Client: The target is a putative gamma-glutamylcyclotransferase from Phaeodactylum tricornutum, possibly just one domain of it.

Target sequence: MPHSLFVYGTLMAPEVVKTLIGRVPPSMPAILKGYIRHPVIGHVFPGLIKCRDDNVCTEGLMYHELDYKEMRVLDWFEDVEYTRTNIEVQLVGDDSLNIETTQVYVWTNPGSDLDVAKSWVYREFRENRLDWYLKNTVKPCRHGLDELNY

Starting 72-residue minibinder: SRRERIGKLRAWLRTKNAELRRIRRERGEAAAAEFVRAIADELTSEDRARVLLVGKRHPLFQALFYEYVILQ

Predicted starting complex, target first:
């Protein structure tokens, strides 16, 4: 069965997901309520954690039509630092109130690794960090995946 | 288990990355590159691939390690 995945961080960059799985899946803008993202201290990527205030939300994309092999690659890339968790997102449209059940990577390492005084900003990442991240993190990971026949 | 094996690999990388930063600070960039190359030379190609997969939290080590791997 096809999978869907809500992404809120570096996987929102089409260059990242294309490098990892070989294509950019179809996507829709979406909002996740009750979760907040923060930078991981010393790194260019964020962690997402549950927040008690349901008025707090995190914007992102819902990829859909992912297959099992693609999900395996993404699980490998996100590693054990995140847990893939079932959640509901609100799709963003003209008049849309569409709620979709999907999955998201939730930060499972210590909360002290997150800079909770800051927000993670996608545009700042894209403009200032993306090329470095592709060269030094994403492409090496793809090379390792290729060598292991993923 | 996979989680336990990955944890051991990450602990190993953390140790190597700390040593790398010390070598770089004390002996410069060329010595840092030689340190990483020596580590890579001792690994099988499968172990090199595993290091590439789990190294995103150690970007200095990862960058030097990947440079060596693509030269091979």
């Amino acid at each position: 069965m096809p999978h869907s995945l809500f992404v809120y961080g570096t996987l929102m960059a089409p260059e990242v997901v294309k490098t990892l799985i070989g294509r950019v899946p179809p996507s829709m803008p979406a909002i996740l309520k009750g979760y907040i993202r923060h930078p991981v201290i010393g790194h260019v990527f964020p962690g997402l954690i549950k927040c008690r205030d349901d008025n707090v939300c995190t914007e992102g994309l819902m990829y859909h039509e992912l297959d099992y092999k693609e999900m395996r690659v993404l699980d490998w890339f996100e590693d054990v630092e995140y847990t893939r968790t079932n959640i509901e997102v609100q799709l963003v449209g003209d008049d849309s109130l569409n709620i979709e059940t999907t999955q998201v990577y939730v930060w499972t390492n210590p909360g002290s690794d997150l800079d909770v005084a800051k927000s993670w900003v996608y545009r700042e990442f894209r403009e200032n960090r993306l090329d470095w991240y592709l060269k030094n993190t994403v492409k090496p990971c793809r090379h390792g995946l290729d060598e292991l026949n993923y | 288990s996979r989680r336990e094996r990955i944890g051991k690999l990450r602990a190993w990388l953390r140790t190597k990355n700390a040593e790398l930063r010390r070598i770089r600070r004390e002996r410069g960039e060329a010595a840092a590159a030689e340190f990483v190359r020596a580590i890579a030379d001792e690994l099988t190609s499968e172990d090199r691939a595993r290091v590439l997969l789990v190294g995103k939290r150690h970007p200095l080590f990862q960058a030097l390690f990947y440079e060596y791997v693509i030269l091979q």

Where is the site?

Consultant: It covers the target's helical residues around W76 and from W132 to L148, plus loops around H43 and D79. Every structure and outcome here is computed rather than measured. Mutations are always in the binder, and each variant is compared with the baseline, the best design so far.

Client: Does L52W+A63F leave predicted binding unchanged?

Consultant: No, it goes down. Binder L52 rests against the target's P140, H143 and G144, while A63 only grazes its N136. The variant has no reliable pose. Crowding by the aromatic rings is plausible, but neither can be singled out.

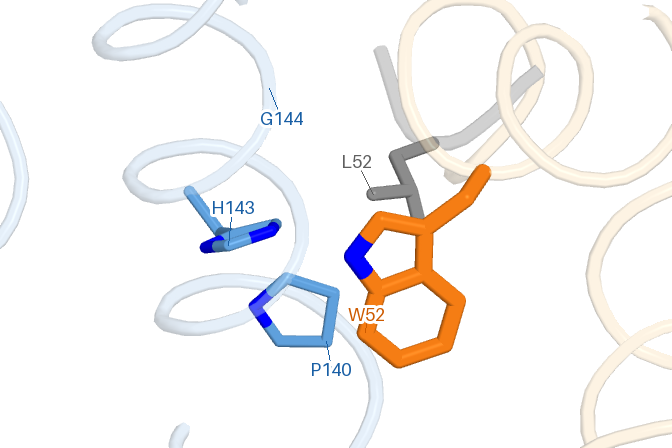
L52W beside target P140, H143 and G144, with the old side chain gray, the new one orange and target residues blue. Each close-up shows one of several predicted models, with close polar atoms joined by dashes; the description keeps to bonds found in a majority of the models.

Client: Would S45K+Q62L be expected to bind less well than the baseline?

Consultant: No, it is predicted to bind far better, and it becomes the baseline. In binder helix 3, S45 has no steady partner, whereas K45 forms a salt bridge with target E147. In helix 4, leucine keeps glutamine's contact with target P140 and probably suits that nonpolar ring better. Either change could outweigh binder R10 losing its salt bridge to target E81.

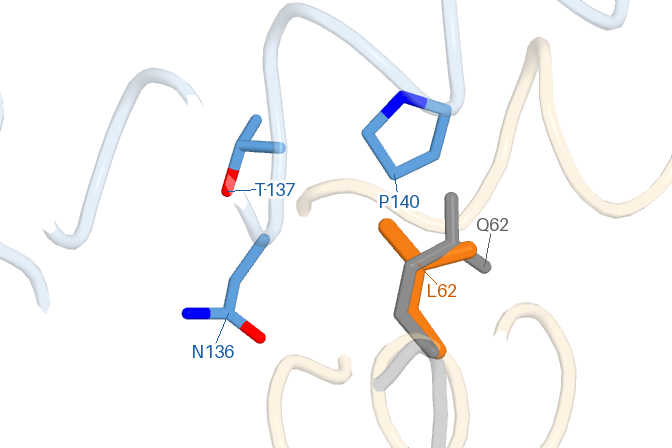
Q62L with target N136, T137 and P140.

Client: Say whether K45N+A49Q+L62K hurts or helps.

Consultant: It hurts predicted binding badly, and no convincing pose emerges. The variant removes the charge paired with target E147, enlarges the alanine nestled against target G144, E147 and L148, and puts a charge where leucine meets target P140. Any of these could matter.

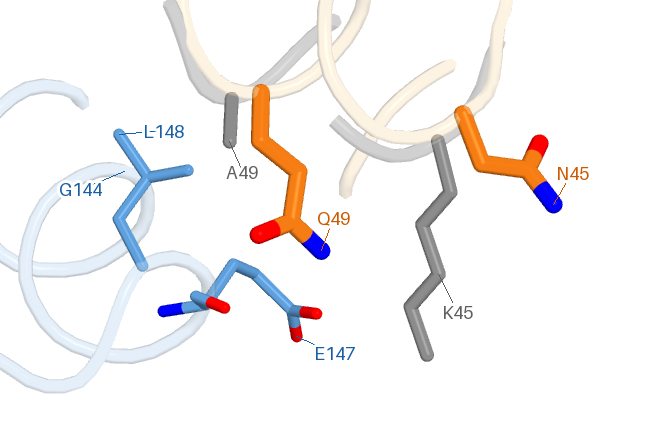
A49Q and K45N laid onto the earlier design's pose, with target G144, E147 and L148.

Client: How does R50K+L53P affect the thermodynamic favourability of binding?

Consultant: It falls sharply in the prediction, with no dependable pose. Binder R50 merely brushes target L148, but L53 packs against target W76 and L145. Proline lacks the backbone NH a helix needs, so I suspect it distorts helix 3, though the mutations aren't separated.

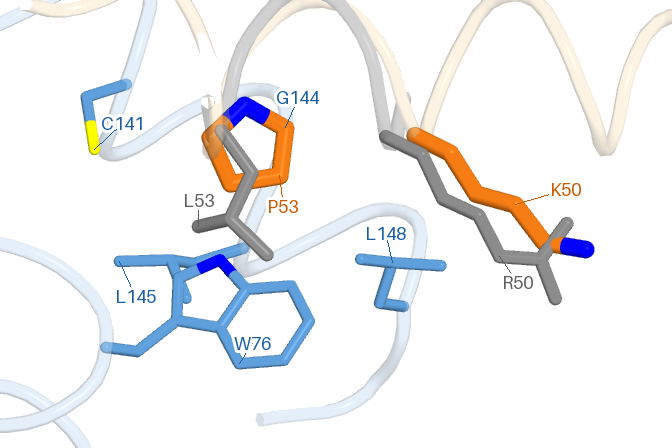
L53P and R50K with target W76, C141, G144, L145 and L148.

Client: Would the binder bind better or worse after I6V+A49M?

Consultant: Much worse, according to the model. Either residue at binder position 6 just skims target W76, and M49 retains alanine's partners, target G144, E147 and L148. Binder L53 even gains packing on target G144 and L148. The contacts don't explain this drop.

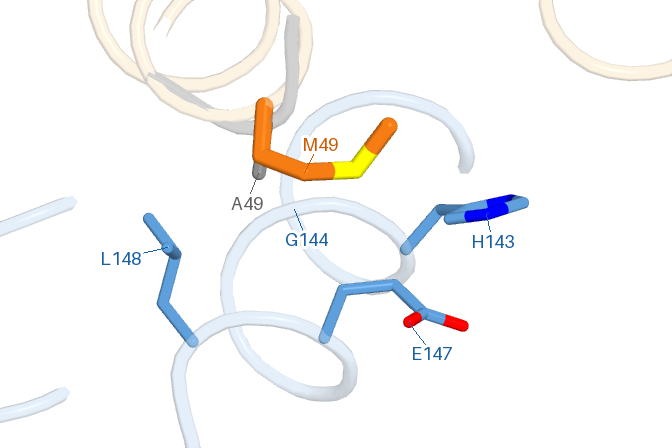
A49M with target H143, G144, E147 and L148.

Client: Is binding unchanged by R10Q+V54L+Y66V?

Consultant: No, it is predicted to drop steeply. Binder Q10 loses arginine's salt bridge to target D79 and most of its contact with V80. L54 loses valine's faint touch on D79, and V66 reaches target P140 but no longer H143. Binder I70 picks up H143, but A49, P59 and L62 all shed contacts, suggesting a widely loosened interface.

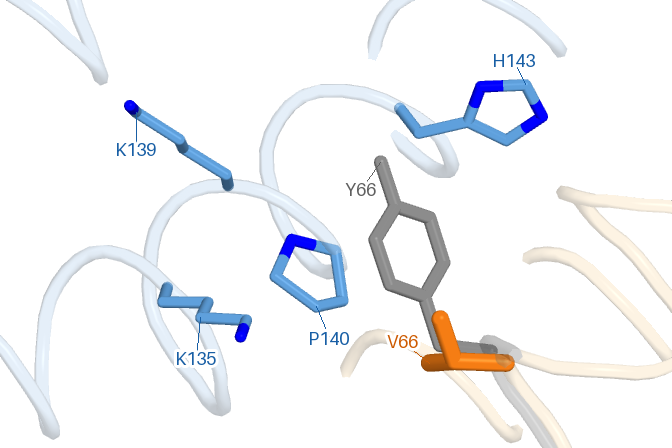
Y66V with target K135, K139, P140 and H143.

Client: Is weaker binding predicted for L53V?

Consultant: No, better binding is expected, so this is the new baseline. Valine keeps the target's W76 and L145 and adds G144. Binder R50 and V54 now pack against target L148 and D79, respectively, and R57 gains a backbone hydrogen bond to target H43, although K45 loses its salt bridge. The shorter side chain may let helix 3 settle closer.

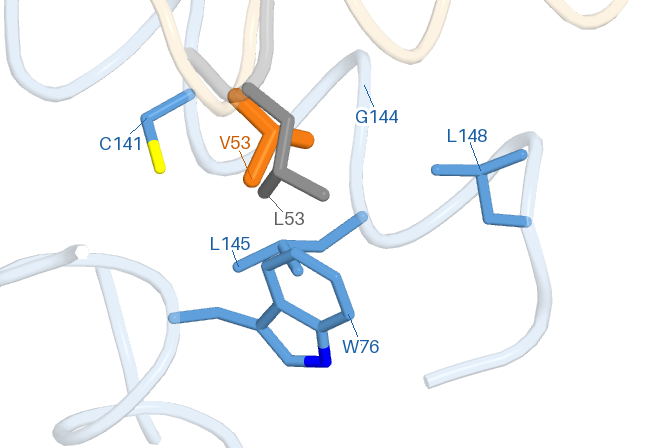
L53V with target W76, C141, G144, L145 and L148.

Client: Does I39V+V54L+A63P hurt or help?

Consultant: It helps predicted binding, and all three carry forward. Binder position 39, in helix 2, stays off the target. L54 trades valine's packing on target D79 for glancing contact with D79 and W76, and proline keeps alanine's contact with target N136. The K45 salt bridge returns, but binder K56, R57 and Y66 lose hydrogen bonds, so the source of the gain is unclear.

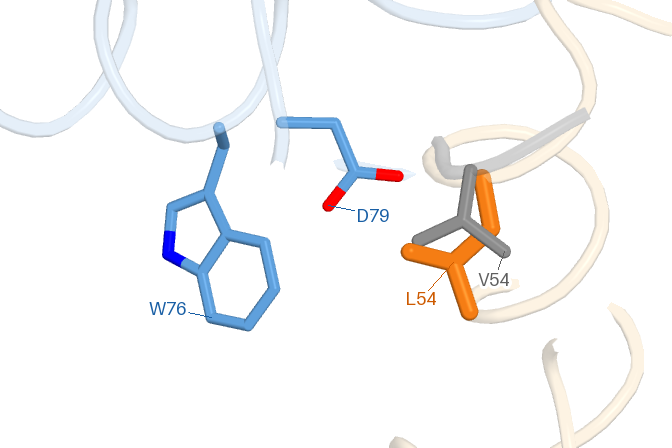
V54L with target W76 and D79.

Client: What does N17G+R50Y do to the favourability of binding?

Consultant: The computed favourability goes up, making this the baseline. Binder position 17, in helix 1, has no steady target contact either way. Y50 keeps arginine's contact with target L148 and adds W76, while binder R2 gains a hydrogen bond to target Y150. An aromatic ring plausibly suits that hydrophobic patch, though its effect isn't isolated.

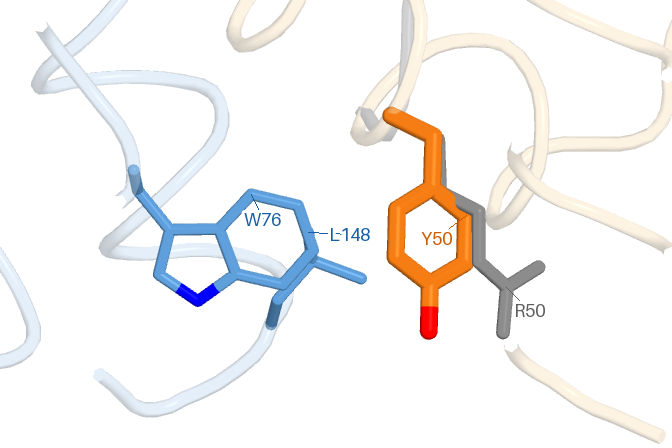
R50Y with target W76 and L148.

Client: Better or worse after A49G?

Consultant: Far worse in the prediction, with no credible pose. This lone change deletes the methyl group lying against target G144, E147 and L148. Glycine also favors helices less than alanine does, so both packing and helix stability may suffer.

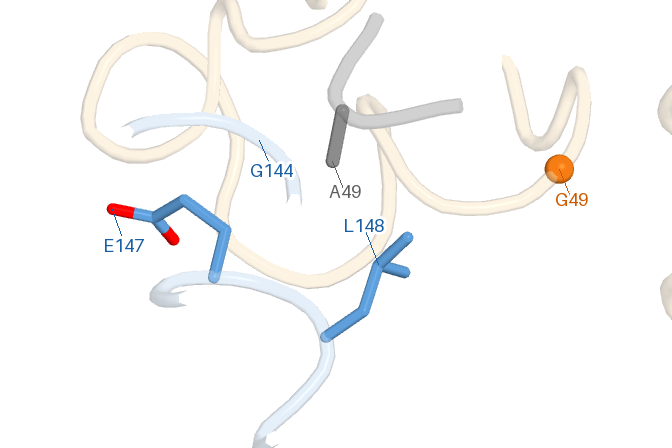
A49G laid onto the earlier design's pose, with target G144, E147 and L148.

Client: Does A49S+V53W leave binding as it is?

Consultant: No, predicted binding falls a long way and the pose becomes uncertain. Both binder positions face target G144, where the lack of a side chain allows close approach. Serine adds polarity there, and tryptophan may not fit where valine meets target W76 and L145.

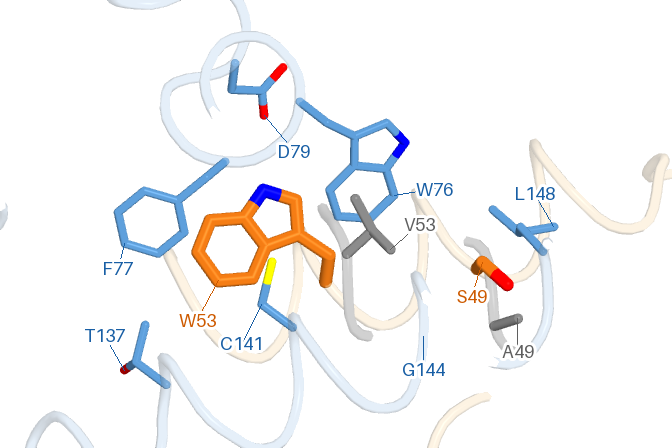
V53W and A49S with target W76, F77, D79, T137, C141, G144 and L148.

Client: Would K56Y+P63S be expected to bind less well than the baseline?

Consultant: Yes, weaker binding is predicted. In the binder's loop, K56 lies against target F45, F77 and T137 and forms a salt bridge with E78. Tyrosine keeps only F45, hydrogen-bonding to D79 and E81 instead. Binder R57 loses contacts, and S63 scarcely reaches target N136. The new hydrogen bonds apparently don't repay those losses.

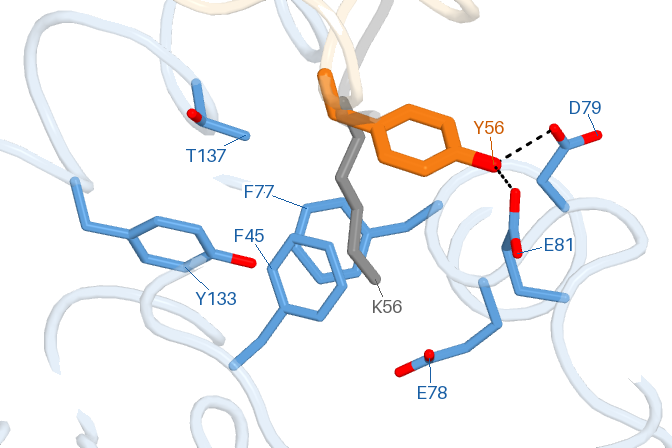
K56Y with target F45, F77, E78, D79, E81, Y133 and T137.

Client: Say whether L52I+K56Y+L62R hurts or helps.

Consultant: It hurts greatly in the model, leaving no trustworthy pose. The lysine paired with target E78 goes again, while both binder leucines on target P140 change, one branching nearer the backbone and the other becoming charged. Their shares can't be separated.

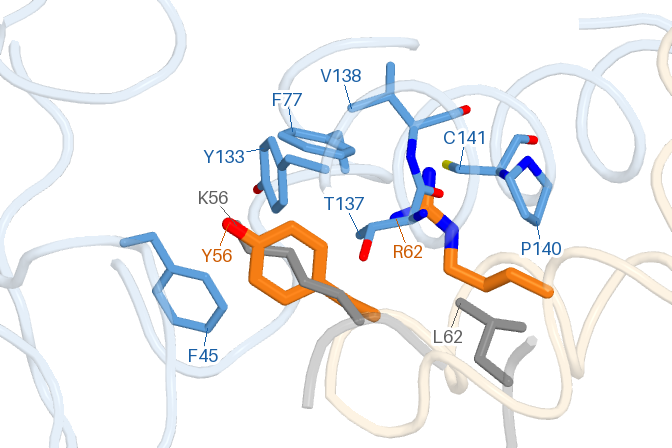
K56Y and L62R laid onto the earlier design's pose, with target F45, F77, Y133, T137, V138, P140 and C141.

Client: How is binding favourability affected by R10F+Y66F?

Consultant: It is predicted to go far down, without a settled pose. Phenylalanine cannot replace binder R10's salt bridge to target D79, and at 66 it removes the hydroxyl from a ring lying against target K139, P140 and H143. Either loss could be responsible.

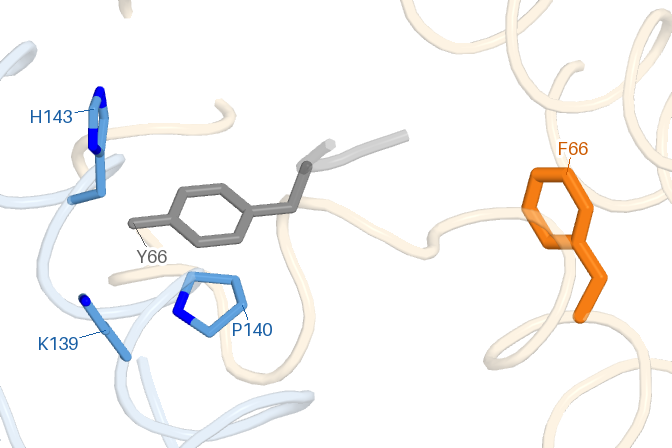
Y66F laid onto the earlier design's pose, with target K139, P140 and H143.

Client: Would it bind better or worse after L62Y?

Consultant: Worse, the prediction suggests. Tyrosine keeps target P140 and hydrogen-bonds to the backbone of C141. However, binder L52 loses P140, and K56 exchanges target F45 and its E78 salt bridge for hydrogen bonds to the W76 and F77 backbone. The larger ring seems to displace useful neighbors.

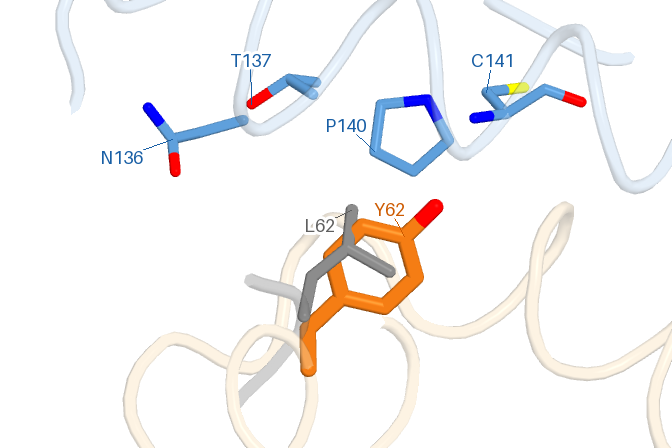
L62Y with target N136, T137, P140 and C141.

Client: Does V53K+H58L+P63A leave binding unchanged?

Consultant: No, modelled binding drops heavily, and no firm pose is found. Binder H58 hardly meets target H43, and P63 rests on target N136. Lysine at 53 would put a charge against target W76, G144 and L145, making it my main suspect, though it isn't tested alone.

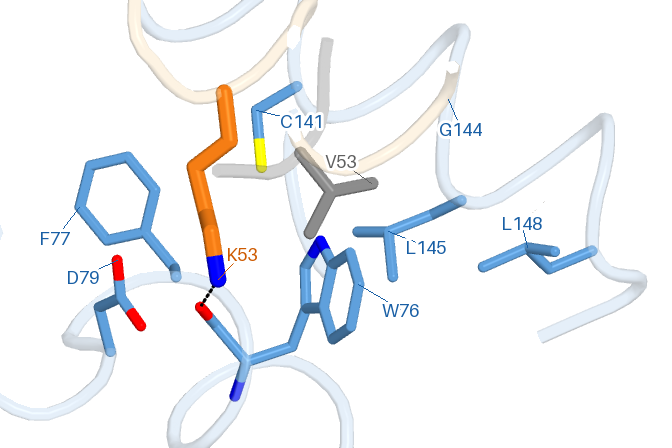
V53K with target W76, F77, D79, C141, G144, L145 and L148.

Client: Which design is best overall?

Consultant: The one carrying N17G+I39V+S45K+R50Y+L53V+V54L+Q62L+A63P. It is predicted to bind far better than the start, with a confidently modelled interface.

Final sequence: SRRERIGKLRAWLRTKGAELRRIRRERGEAAAAEFVRAVADELTKEDRAYVLVLGKRHPLFLPLFYEYVILQ

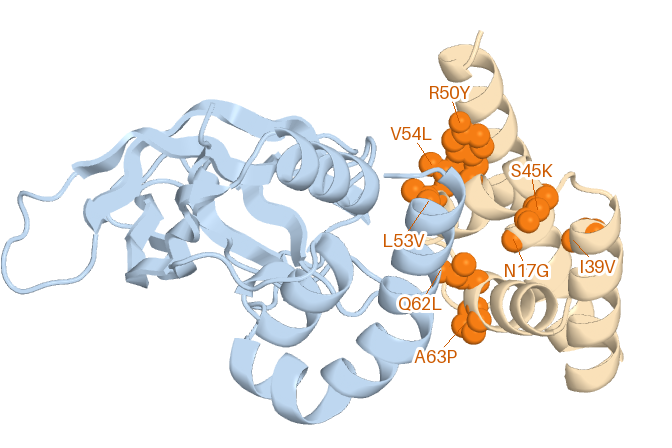
The final complex, with the target pale blue, the binder pale orange and side chains that differ from the start as orange spheres.

Client: What does this target want from a binder?

Consultant: The predictions favor compact nonpolar residues on helix 3 facing target G144: A49, L52 and V53. Single mutations support alanine over glycine at 49, valine over leucine at 53, and leucine over tyrosine at 62, against target P140. With less direct evidence, they favor Y50 over target W76 and L148, and Y66 along target K139, P140 and H143. Around this core, binder R10, K45, K56 and R57 offer positive charges to target D79, E147, E78 and E81, respectively. The predictions argue against bulk or charge in the core, glycine at 49, proline at 53, and trading salt bridges for neutral hydrogen bonds, though much of that evidence comes from combined mutations.